Shaping a minibinder against a DUF5655 domain

The target is a DUF5655 domain-containing protein from Chloroflexota. Its site consists mostly of strands and their connecting loops, with aromatic side chains among polar and charged ones. Every structure and binding effect described here is predicted by computation, not measured.

Target sequence: MADDLNRAIERFFDDRPEARAIFDLVRKEIATLGAADLQVTKSQIAFRHGRGFAWAWTPDRYLHGETPPLVLSISLNRADTSPRWKEVVEVPGNHWMHHLELWNASEVDDDVLRWLREAWDRAG

Starting binder, 86 residues: MKEKLKKLIEKTKNPKKKEFYEKAYYVFEKLGNAPPDNPELRKFLIELYFLVAEIAAELKDDSAFGPVSLSDMSLPMLVDIVEDLQ

Co-folded model of the target and the binder:
């Protein structure tokens, strides 16, 4: 079970060591919140607290040009106005998906932890 | 892409997923070589995005919305998201 998850994460980040390093810090921040399940799919890694609350994905799989190693997408019940969001998209179910470009490890900071906590609290 | 979509159309039992894959196949045939900022391509990608949202709502699977961005949409991304929906 745990070995299968670890292998899936390794395959997801194959040849993407920068993205993996950033992801590991995001996972570390999420671990401070409480219980969260990970689900690795073709397009993304989902973090769930009952419902999904955050998703990590690698834009170079899908987008052209210069892209960050990782995007973190966070579901909140409000449209946050931080200038850090690449985009904030209203989705069905009265919530907003907030897409955060993460170019380096130092960007996984207290702002990210606060947003993840808000999303995690709401999901559970 | 073209062969993947043909297989997905044949195998899929969910009618909305099938509708999505058929429209994606049409978009790929017509606009697969179009530049990313082509306005017709962008129009179809927006339509497909909302169809993804309908599928996700039907299946009660909110994980489908994570990587979807109106500014960053691509056909391969939307296809992967729909495949991921359970």
């Amino acid at each position: 079970m745990a070995d299968d998850l670890n292998r899936a994460i390794e395959r997801f980040f194959d040849d993407r060591p920068e993205a993996r390093a950033i992801f590991d810090l995001v996972r570390k921040e999420i671990a401070t919140l409480g219980a969260a399940d990970l689900q690795v799919t073709k397009s993304q890694i989902a973090f769930r607290h009952g419902r999904g609350f955050a998703w990590a994905w690698t834009p170079d799989r899908y987008l052209h040009g210069e892209t960050p190693p990782l995007v973190l997408s966070i579901s909140l019940n409000r449209a946050d106005t931080s200038p850090r969001w690449k985009e904030v998209v209203e989705v069905p179910g009265n919530h907003w998906m907030h897409h955060l470009e993460l170019w380096n490890a130092s960007e996984v900071d207290d702002d990210v932890l606060r947003w993840l906590r808000e999303a995690w609290d709401r999901a559970g | 892409m073209k062969e993947k979509l043909k297989k997905l159309i044949e195998k899929t039992k969910n009618p909305k997923k099938k509708e999505f894959y058929e429209k994606a196949y049409y978009v790929f045939e017509k606009l697969g070589n179009a530049p990313p900022d082509n306005p017709e391509l962008r129009k179809f990608l927006i339509e497909l995005y909302f169809l993804v949202a309908e599928i996700a709502a039907e299946l009660k699977d909110d994980s489908a919305f994570g990587p979807v961005s109106l500014s960053d949409m691509s056909l391969p991304m939307l296809v992967d998201i729909v495949e991921d929906l359970q």

The binder meets the site mainly through a long loop and its fourth helix. The loop runs past target R48, W55, H99 and E87, while the helix lies against target T41, K42, S43, W57 and Y62. Each design makes one swap in the binder and is compared with the reference, the best design so far, which is initially the starting sequence.

For binding to the target, L70P is predicted to be neutral. The loop leucine rests against target V89, and proline keeps that contact while also reaching target E87. Elsewhere, binder D62 gains a salt bridge to target R48 and hydrogen bonds to G52 and W55, while other loop contacts lapse. The gains and losses may cancel, and the reference stays.

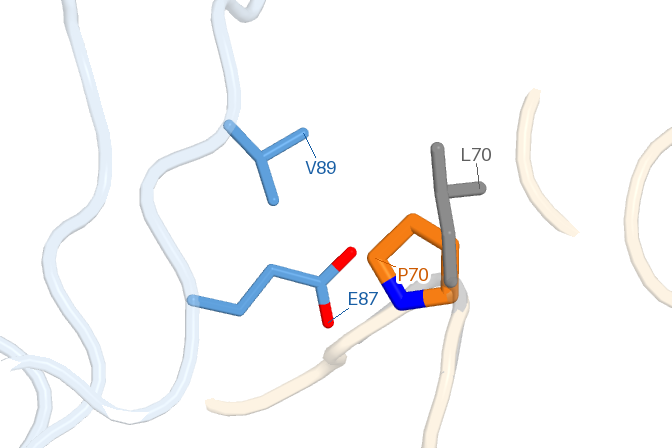
L70P beside target E87 and V89, with the old side chain gray, the new one orange and target residues blue. Each close-up shows one of several predicted models, with close polar atoms joined by dashes; some don't hold up in repeat predictions, and the text doesn't count them.

F65L is computed to be neutral for binding. In the loop, phenylalanine lies against target V91 and P92, whereas leucine only grazes target Q44, W55 and M97. Binder D62 makes the same new contacts as before. The aromatic ring appears dispensable.

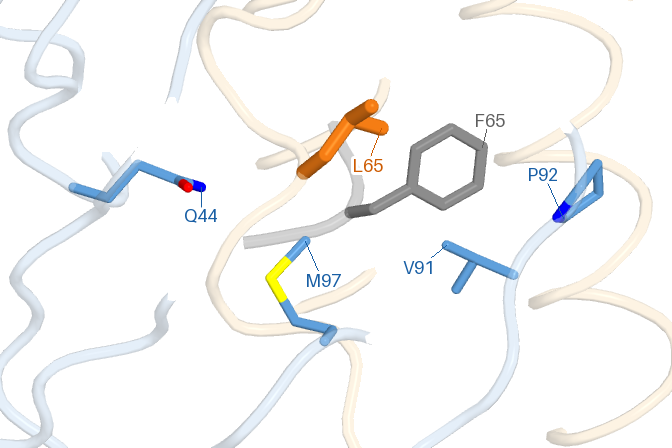
F65L with target Q44, V91, P92 and M97.

The M77K mutant looks like a step backward in the prediction. Both methionine and lysine sit against target W57 and Y62 from the fourth helix, so lost contact is not the explanation. More likely, placing a charge among these rings costs more in shed water than it returns.

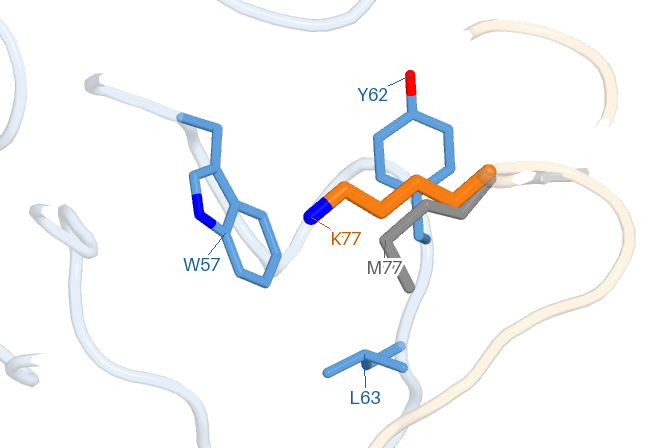
M77K with target W57, Y62 and L63.

The A53M variant's affinity is estimated to be close to that of the reference. Alanine in the third helix nestles against target P92, while methionine only brushes V91 and P92. Binder F65 loses its hold on both as D62 gains contacts. The flexible side chain seems to be accommodated without adding anything.

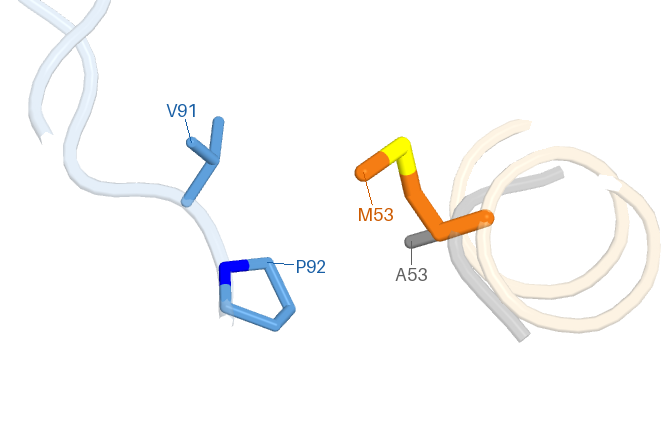
A53M with target V91 and P92.

With L70K in place, the binder is expected to bind as before. Leucine's contact with target V89 disappears, and lysine hardly reaches target E87, forming no salt bridge despite the opposite charge. Together with the proline result, this suggests that position 70 is permissive.

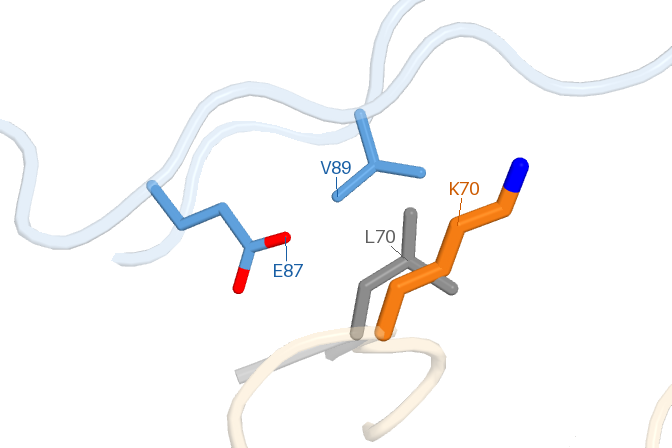
L70K with target E87 and V89.

For binding to the target, I81P is predicted to be severely detrimental. Isoleucine has only a glancing contact with target S43, yet the variant cannot be placed reliably on the target. Proline lacks the backbone NH that a helix needs, so it probably distorts the fourth helix and displaces neighbors that do bind.

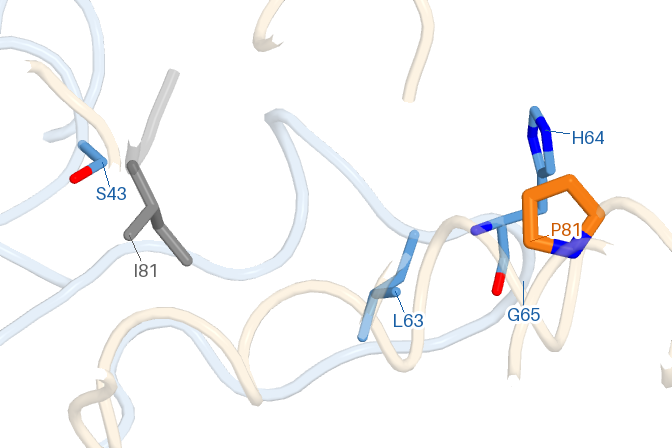
I81P laid onto the earlier design's pose, with target S43, L63, H64 and G65.

G66V is modelled as neutral for binding. The loop glycine's backbone hydrogen-bonds to target S73 and H99, while valine loses those bonds and just skims target M97. Binder D62 again engages target R48, G52 and W55, which may compensate.

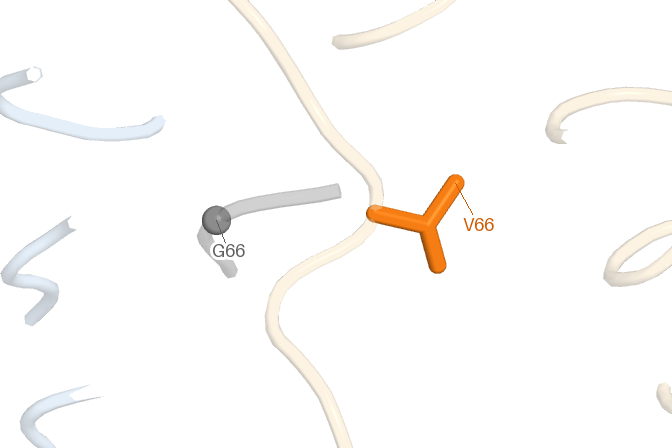
G66V, with the old binder laid onto the new pose and no target residue near enough to draw.

In the prediction, the D80G mutant looks like a large step backward. This fourth-helix aspartate lies against target K42 and Y62 and hydrogen-bonds to the tyrosine. With glycine, no dependable binding pose emerges. The swap both removes those contacts and introduces a poor helix former, and either could be responsible.

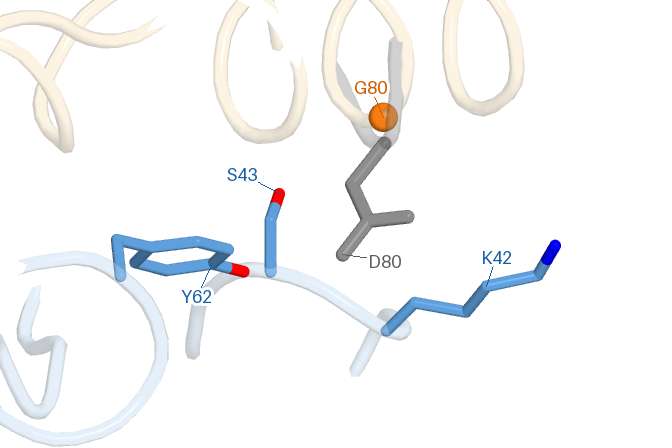
D80G with target K42, S43 and Y62.

The S71K variant's estimated affinity is about that of the reference. The loop serine hydrogen-bonds to target E87 through both backbone and side chain. Lysine retains the backbone bond and leans against the glutamate, suggesting that the serine hydroxyl is replaceable.

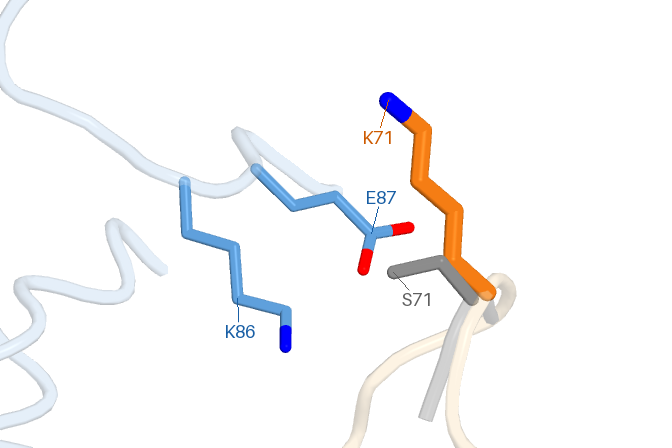
S71K with target K86 and E87.

Carrying F65W, the binder is predicted to hold the target as before. Tryptophan keeps phenylalanine's contact with target V91, trades P92 for M97, and hydrogen-bonds through its backbone to Q44 as binder S63 loses such a bond. Neither a smaller nor a larger hydrophobic side chain has mattered here, and the starting design remains the reference.

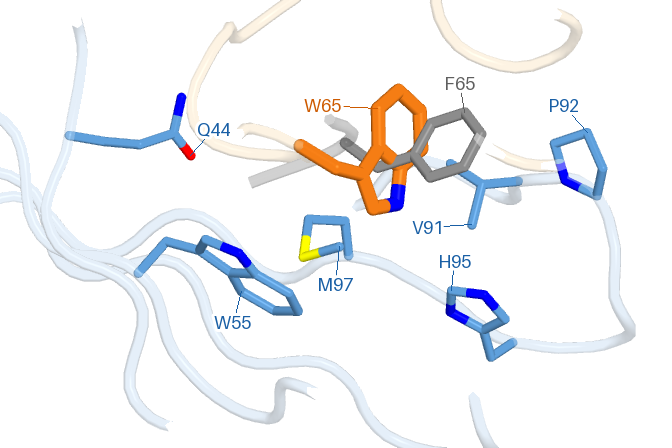
F65W with target Q44, W55, V91, P92, H95 and M97.

For binding to the target, M77F is computed to be beneficial. Phenylalanine preserves methionine's contacts with target W57 and Y62 and extends to S43, while the binder loop rearranges some backbone bonds. A rigid, nonpolar ring plausibly suits this aromatic surface, consistent with the penalty for lysine. This design becomes the reference.

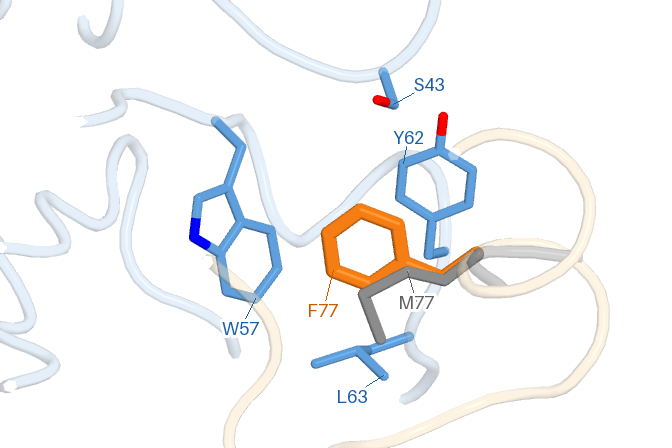
M77F with target S43, W57, Y62 and L63.

D84M is predicted to be unfavorable for binding. Near the end of the fourth helix, aspartate hydrogen-bonds to the side chains of target T41 and S43 and the backbone of K42 and S43. Methionine still touches T41 and K42 but makes none of these bonds. Nonpolar contact seems a poor substitute for a carboxylate at this polar loop.

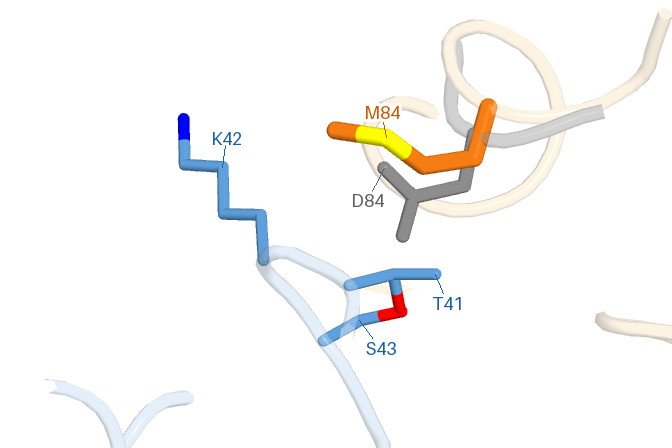
D84M with target T41, K42 and S43.

The M73A mutant looks like a wash in the model. The loop methionine scarcely meets target L63, and alanine has no lasting contact with the target. There was apparently little to lose.

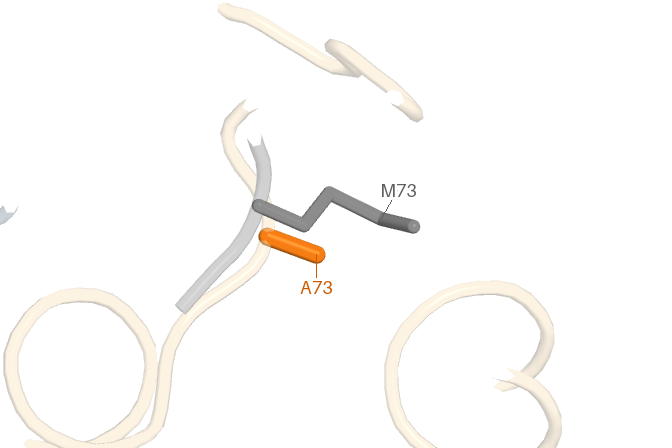
M73A, with no target residue near enough to draw.

The P67G variant's affinity is estimated to be much higher than that of the reference. Proline sits against target Q44, W55 and W57, whereas glycine makes backbone hydrogen bonds to Q44, W57, S73 and H99. Binder G66 also gains a backbone bond to target Q44. Removing the ring frees a backbone NH and widens the available backbone angles, which probably lets the loop settle against these polar groups. The reference now carries M77F+P67G.

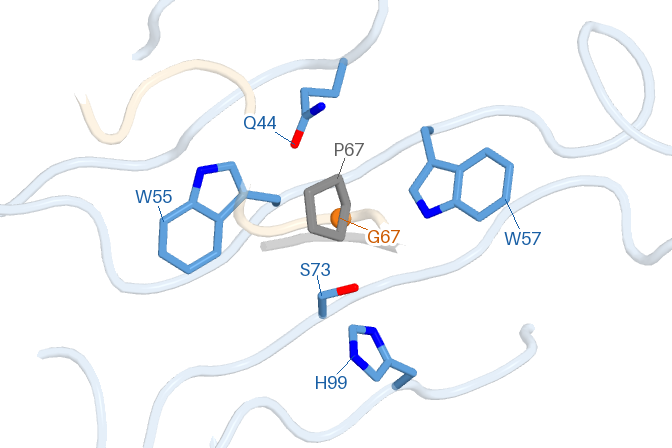
P67G with target Q44, W55, W57, S73 and H99.

With A53F added, the binder is expected to bind far more loosely. Alanine has no persistent target contact in this reference, and phenylalanine presses against target V91 and P92. Although binder V68 and L70 also gain contacts, G67 loses its backbone bonds to target W57, S73 and H99. The stiff ring may pry the loop out of position. Methionine was tolerated, but it is more flexible and was tried before G67 was present.

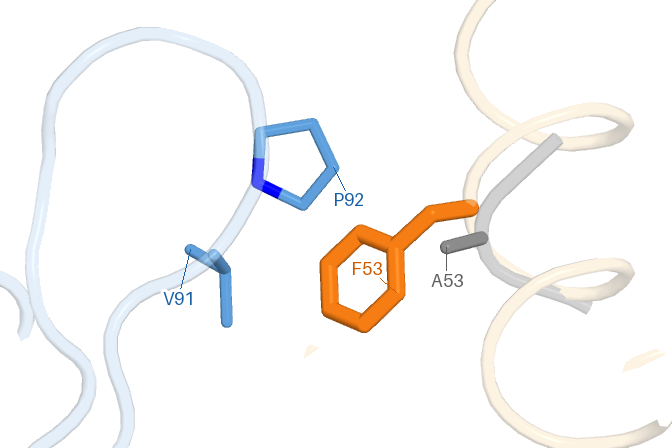
A53F with target V91 and P92.

For binding to the target, V68I is predicted to be detrimental. Valine and isoleucine, next to G67 in the loop, both make only faint contact with target H99. The contacts do not explain the loss.

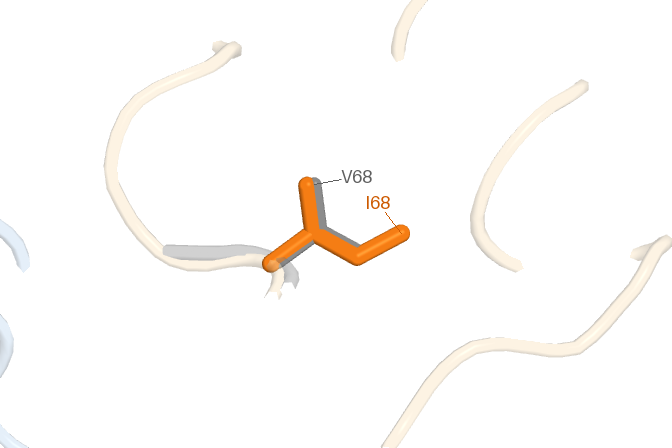
V68I, with no target residue near enough to draw.

S74T is computed to be favorable for binding. The loop serine hydrogen-bonds to the backbone of target Y62, while threonine only brushes Y62 and L63. Binder G67 and D84 also lose some hydrogen bonds, but binder Y49 now lies against target V89 and V91, and binder D62 against target W55. The benefit may therefore be indirect, with the branched side chain shifting how the binder sits. This swap is kept.

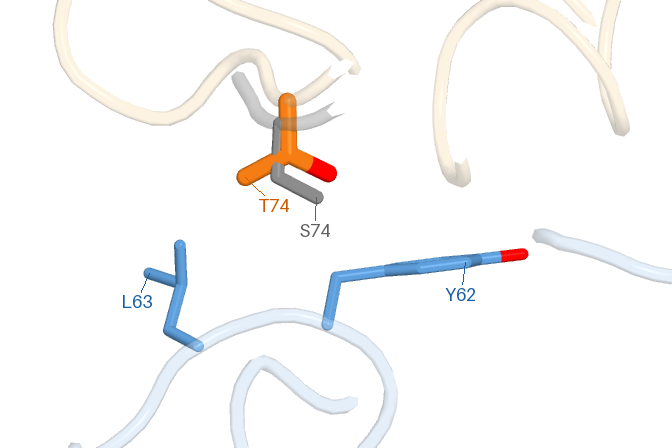
S74T with target Y62 and L63.

The best design overall is M77F+P67G+S74T. It is predicted to bind much better than the starting design, and its interface is modelled with confidence.

Final binder: MKEKLKKLIEKTKNPKKKEFYEKAYYVFEKLGNAPPDNPELRKFLIELYFLVAEIAAELKDDSAFGGVSLSDMTLPFLVDIVEDLQ

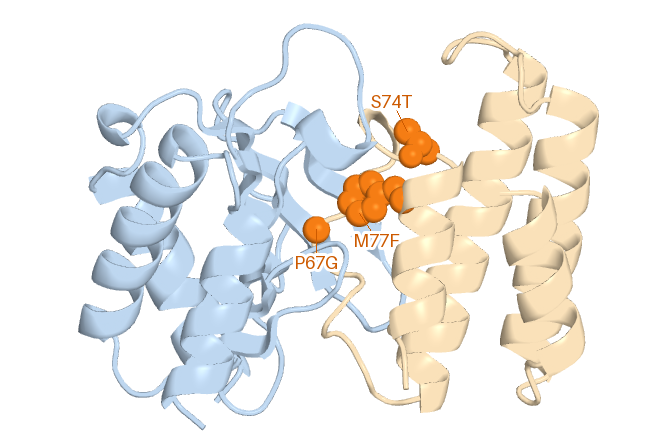
The final complex, with the target pale blue, the binder pale orange and side chains that differ from the start as orange spheres.

The predictions favor a binder that grips this target with an intact helix and a closely fitted loop. On the helix, they favor an aromatic ring at binder position 77 against target W57 and Y62, and aspartates at 80 and 84 facing target Y62 and the loop from T41 to S43. In the binder loop, they favor glycine at 67, whose backbone can bond to target Q44, W57 and S73, along with valine over isoleucine at 68 and threonine over serine at 74. Binder positions 65, 66, 70, 71 and 73 tolerate the swaps tried, though all were tested before G67 was introduced. The changes to avoid, by these predictions, are lysine at 77, glycine at 80, proline at 81, a nonpolar replacement at 84, and a bulky ring at 53, where added contact comes with the loss of the loop's backbone bonds.